# Design review: nanobody variants against a halobacterial ferredoxin subunit

The target was a ferredoxin subunit of a nitrite reductase or ring-hydroxylating dioxygenase from Halobacteria, possibly a single domain of it.

Target sequence: MSEKQKHFVTTADELDDGEHVIVDIKEREIAVFNLDGDYYGLLNYCTHQGGPACEGRLTGELTEDEDGELSYERDGEFVCCPWHGWEFDIKSGHNLARSNEYRVPTYEVVEEGGDLYVTL

Starting nanobody (VHH, 123 residues): QLQLVESGGGLVQAGGSLRLSCTASGFEIQMGWFRQGPGKEREFVASILRKSGTTNYADSVKGRFTISRDNAKNTLYLQMNSLKSEDTAVYYCAAGNYIVVNPSTLLNRMAYWGKGTRVTVSS

The site comprised the target's strand residues F8 to T10, E19 to D24 and E29, helical residues D13 and E14, and loop residues L15, D16, N44 and E55. It mixed hydrophobic side chains with many acidic ones.

Residues are numbered sequentially along each chain, not by an antibody scheme, and all edits were to the binder. Every structure and outcome here was computed, and none was measured. Each variant was built from the current lead, the best design up to that point, and compared with it.

1. R50D reversed the charge of a CDR2 residue that only grazed target E19. The variant ranked worse than the starting design and was dropped. It could not be placed confidently on the target, but an aspartate was probably repelled by the target's nearby E14, D16 and E19.

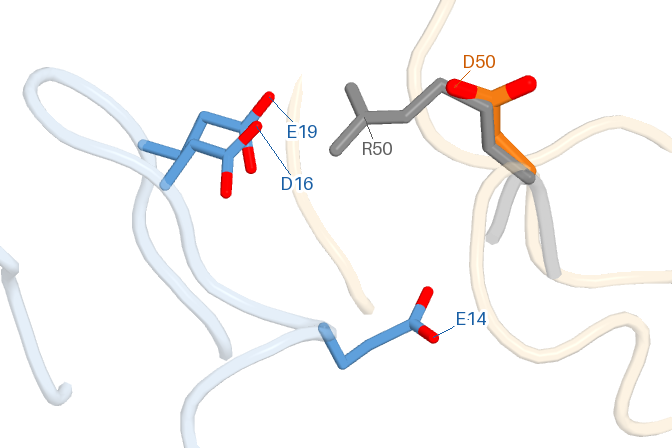
R50D near target E14, D16 and E19, with the old side chain in gray, the new one in orange and target residues in blue. The close-ups each come from a single predicted structure, whose polar contacts are dashed; the text goes by what most predictions agree on, which may be fewer bonds.

2. K51R changed the next CDR2 residue, a lysine resting against target D16. Computed binding was essentially unchanged, and the starting design remained the current lead. Arginine lay against D16 too, which suggested that either long, positive side chain suited this spot.

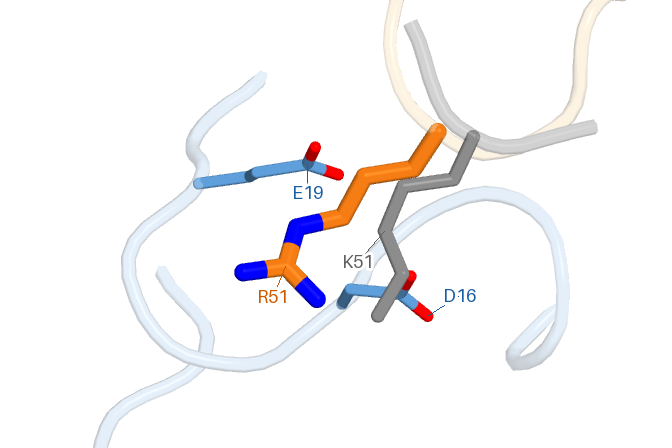
K51R beside target D16 and E19, with the old binder laid onto the new pose.

3. K51Y replaced the same lysine, beside target D16, with an aromatic residue. The edit was predicted to weaken binding greatly, and lysine stayed. No reliable pose emerged. Since arginine had been tolerated, the likely cause was lost positive charge or the poor fit of a rigid ring.

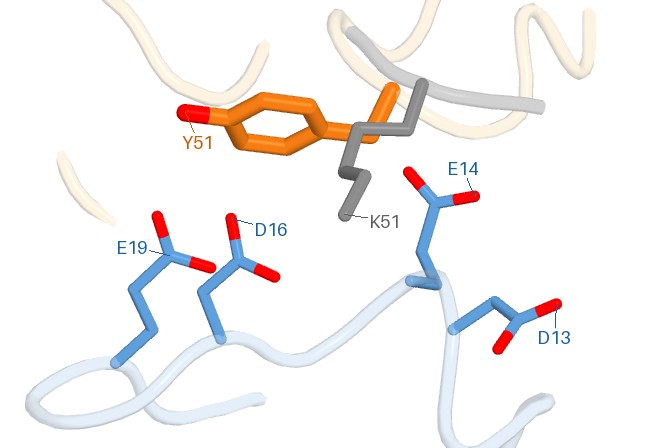
K51Y near target D13, E14, D16 and E19, with the variant laid onto the earlier design's pose.

4. V100H altered a CDR3 valine that had no consistent contact with the target. The variant ranked better and became the current lead. H100 lay against target F8 and V9 and hydrogen-bonded to the V9 backbone. The pose also shifted: binder I29 met target V21, and binder R50 gained hydrogen bonds to target E14, while binder Y98 and I99 lost their packing and backbone bond, respectively, with target H20. Histidine's longer reach and polar ring probably supplied an anchor that valine could not.

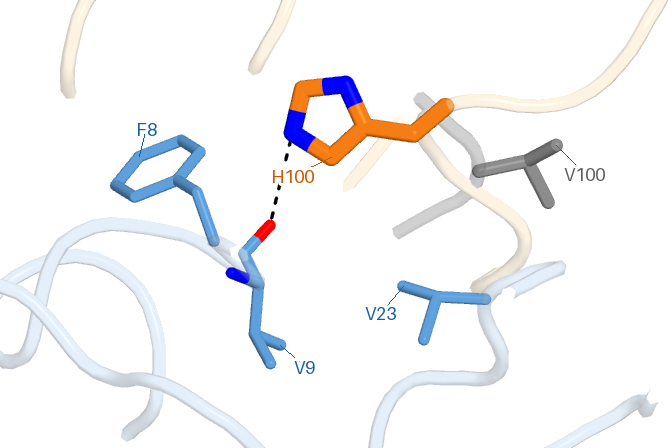
V100H with target F8, V9 and V23, with the old binder laid onto the new pose.

5. N97F removed a CDR3 asparagine that hydrogen-bonded to both the backbone and side chain of target H20, while its own backbone paired with that of target I22. Computed binding went down sharply, and the edit was discarded. The variant had no dependable pose. Phenylalanine's side chain cannot make the amide's hydrogen bonds, which may have kept the loop aligned with the target strand.

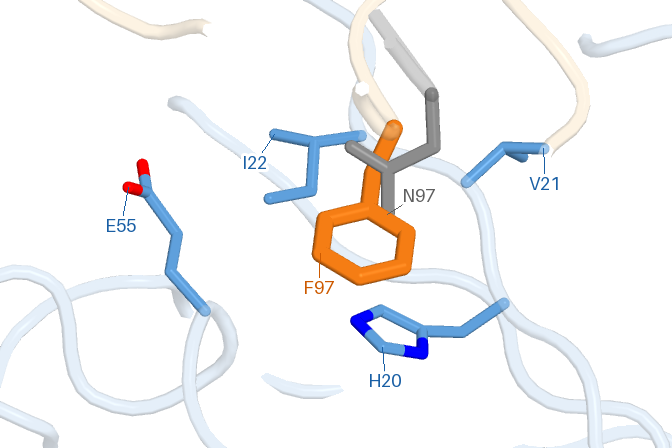
N97F with target H20, V21, I22 and E55.

6. L49N and R109Y were made together. L49 in CDR2 only brushed target T10 and E14, whereas R109 in CDR3 formed salt bridges with target E29 and E55. The pair was computed to be highly unfavorable, and neither edit was kept. The pose became uncertain. Losing the salt bridges was a plausible cause, but its effect could not be separated from that of losing the leucine.

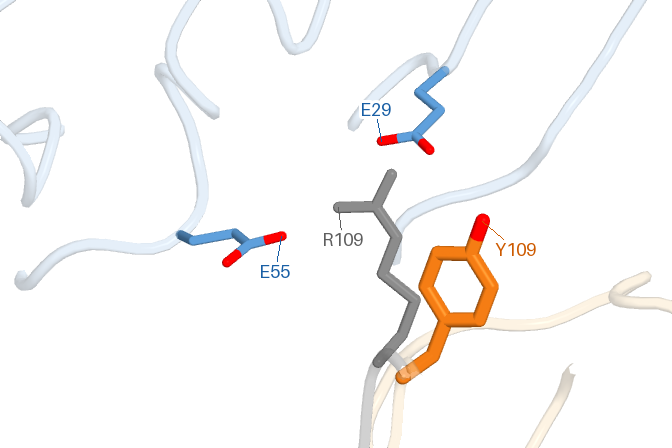
R109Y, one of the paired edits, with target E29 and E55.

7. N97Y put tyrosine in place of the asparagine bonded to target H20 and I22. This variant ranked far worse than the current lead and was set aside. It could not be positioned reliably. Tyrosine can hydrogen-bond, but its hydroxyl presumably sat too far from the backbone to stand in for the short amide.

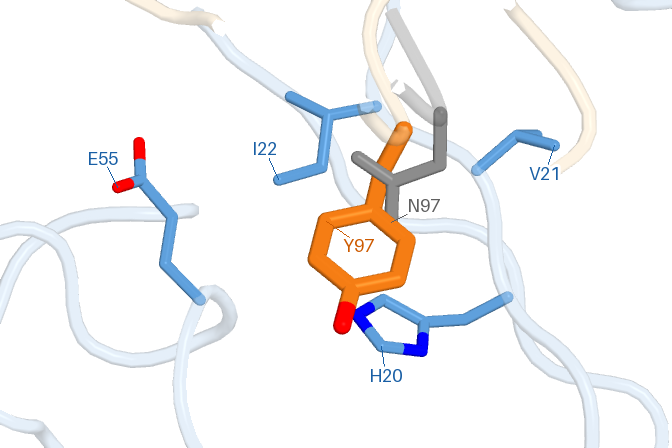
N97Y with target H20, V21, I22 and E55.

8. I29Y and N108D changed a CDR1 isoleucine nestled against target E14 and V21 and a CDR3 asparagine with no persistent target contact. Together they were expected to hurt binding badly, so both were dropped. No convincing pose was found. The ring may have crowded the target strand, or the added negative charge may have been repelled by the acidic surface; the variant did not distinguish these.

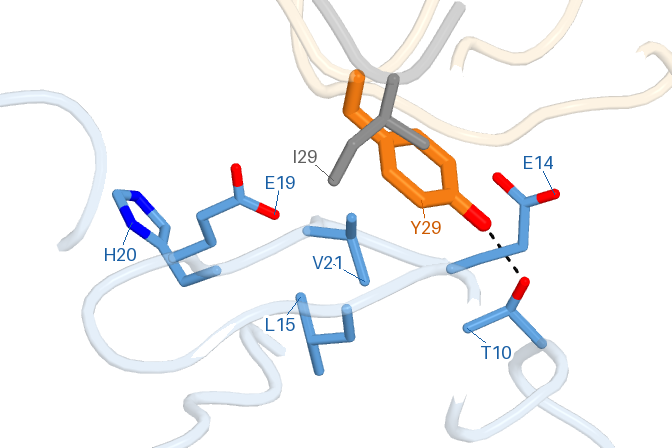
I29Y, one of the paired edits, among target T10, E14, L15, E19, H20 and V21.

9. Y98R replaced a CDR3 tyrosine that lay across target I22 and E55 and hydrogen-bonded to E55. Computed binding went down, and tyrosine was retained. Arginine still touched I22 and formed salt bridges with target E29 and E55. These apparently did not make up for the lost aromatic surface, perhaps because charged groups pay a price for shedding water when they pair.

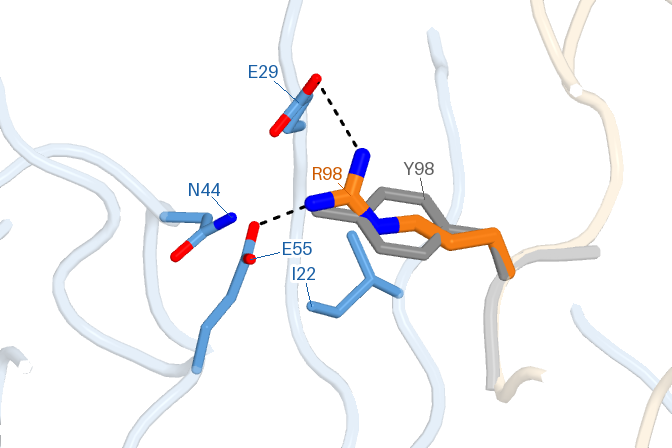
Y98R with target I22, E29, N44 and E55.

10. N97W placed the largest aromatic side chain where asparagine bonded to target H20 and I22. The edit was predicted to weaken binding and was not carried forward. Tryptophan kept the backbone pairing with I22 and leaned on target H20, I22 and E55, while binder Y98 gained packing and a hydrogen bond with target E29. The hydrogen bonds to H20 were gone, however, and probably mattered more than the added contacts. Bulk alone could not explain this position, since the smaller phenylalanine and tyrosine had fared worse still.

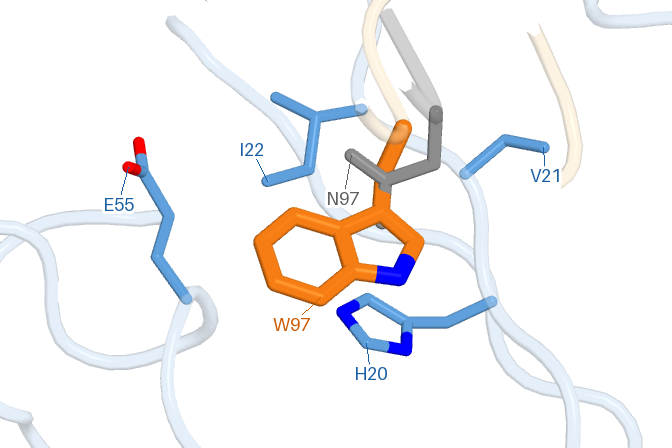
N97W with target H20, V21, I22 and E55.

11. I29Q exchanged the isoleucine against target E14 and V21 for a flexible, polar residue. The variant ranked far worse, leaving the current lead in place. Its pose was unresolved. A branched hydrocarbon is a natural partner for valine, and glutamine probably could not reproduce that hydrophobic contact.

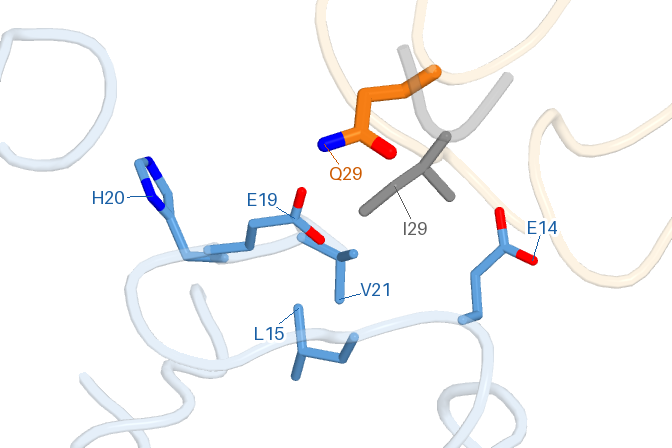
I29Q with target E14, L15, E19, H20 and V21.

12. K51R and Y98W were combined. In the current lead, K51 formed a salt bridge with target D16, bonded to the target D13 backbone, and met target E14 through packing and its own backbone. Y98 covered target I22 and E55, with a hydrogen bond to the latter. The pair was computed to be favorable, and both edits joined V100H in the current lead. R51 reproduced the lysine's contacts. W98 spread over target I22, E29 and E55 without the hydrogen bond, and binder N97 lost its bond to the target H20 side chain. Broader aromatic packing was a plausible source of the gain, but K51R had been tested alone only before the pose shifted, so neither edit could take sole credit.

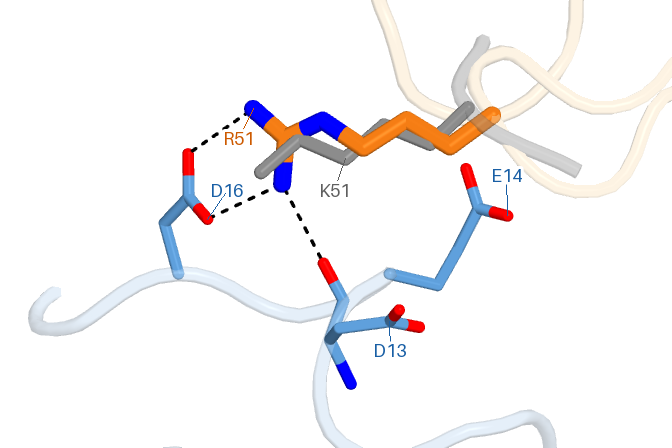
K51R, one of the paired edits, with target D13, E14 and D16.

13. R50Y and S52I altered CDR2 on either side of R51. R50 had salt bridges with target E14 and E19 as well as hydrogen bonds to E14, and the S52 backbone also bonded to E14. Computed binding fell steeply, and the pair was rejected. Y50 made only glancing contact with E14, while I52 kept the backbone bond and pressed against target T11 and E14. Binder R51 gained a salt bridge with target E19 but lost its bond to the target D13 backbone. Removing the R50 network was a likely cost, although a penalty from S52I could not be excluded.

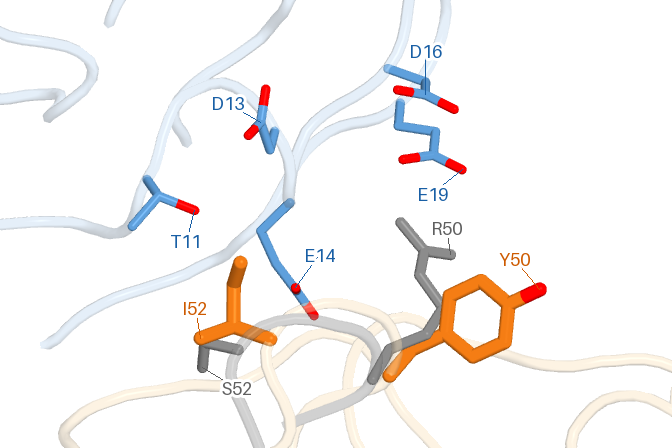
R50Y and S52I with target T11, D13, E14, D16 and E19.

14. I99W enlarged a CDR3 residue that sat among target V9, V21 and V23 and paired its backbone with target I22. The edit was expected to hurt binding severely, so isoleucine stayed. No trustworthy pose resulted. The indole was probably too large to settle among the valines while preserving the backbone pairing.

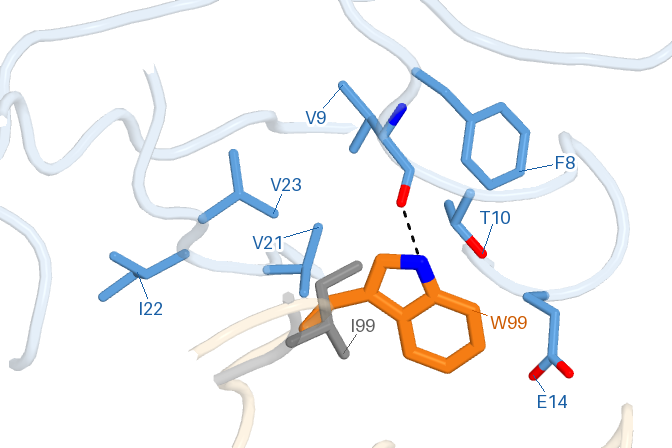
I99W with target F8, V9, T10, E14, V21, I22 and V23.

15. R109K swapped one positive residue for another where the current lead had a salt bridge to target E55. It was predicted to strengthen binding, and the variant became the current lead. Lysine made the same salt bridge, so the contacts did not explain the gain.

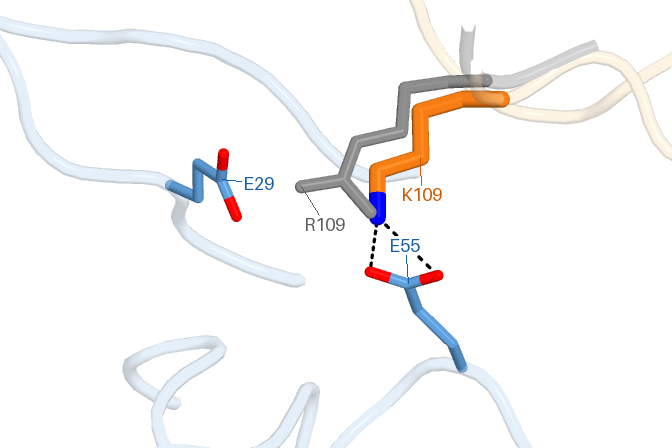
R109K with target E29 and E55.

16. L49K put a positive charge in place of the leucine that lightly touched target T10 and E14. The variant ranked far worse and was not kept. It had no well-defined pose, and the leucine's sparse contacts did not account for so large a loss. L49 may have supported the shape of CDR2, which would also fit the result of the pair containing L49N.

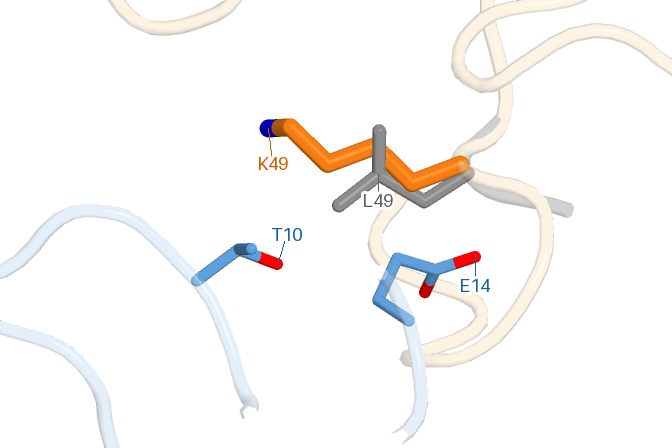
L49K near target T10 and E14, with the variant laid onto the earlier design's pose.

The best design overall was variant 15, which carried K51R, Y98W, V100H and R109K. It ranked far better than the start, and its interface was predicted with confidence.

Final sequence: QLQLVESGGGLVQAGGSLRLSCTASGFEIQMGWFRQGPGKEREFVASILRRSGTTNYADSVKGRFTISRDNAKNTLYLQMNSLKSEDTAVYYCAAGNWIHVNPSTLLNKMAYWGKGTRVTVSS

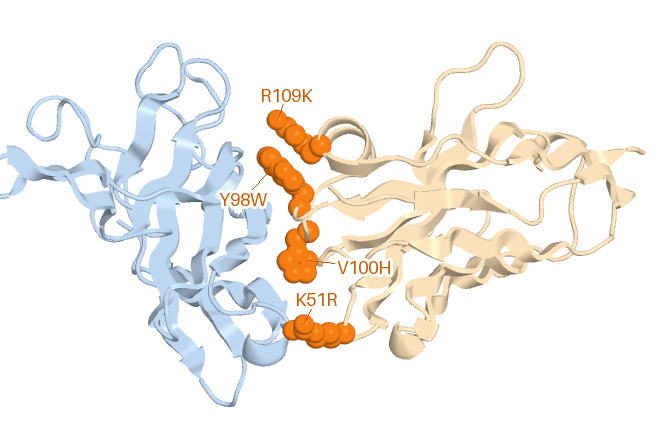
The whole final complex, with the target in pale blue, the binder in pale orange and the side chains that differ from the start as orange spheres.

The predictions favored a binder whose CDR3 ran along the target strand from H20 to V23, with binder N97 and I99 both pairing their backbones with target I22. Binder position 97 did best with a short amide that could bond to the target H20 backbone, and position 99 with a branched aliphatic residue among the target's valines. A broad aromatic suited position 98, over target I22, E29 and E55, and histidine at 100 reached target V9. In CDR1, isoleucine at 29 provided a hydrophobic partner for target V21.

Around this core, the predictions favored positive side chains with specific partners: binder R50 with target E14 and E19, arginine or lysine at 51 with target D16, and preferably lysine at 109 with target E55. The binder's backbone at 51 and 52 also held target E14.

Positive charge was not favored everywhere, despite the acidic site, as arginine at binder position 98 and lysine at 49 both ranked worse. The predictions also argued against aromatics at 51 and 97, tryptophan at 99, glutamine at 29 and aspartate at 50. Tyrosine at 29, 50 or 109, along with L49N, S52I and N108D, appeared only in unfavorable pairs, so the case against each was less certain.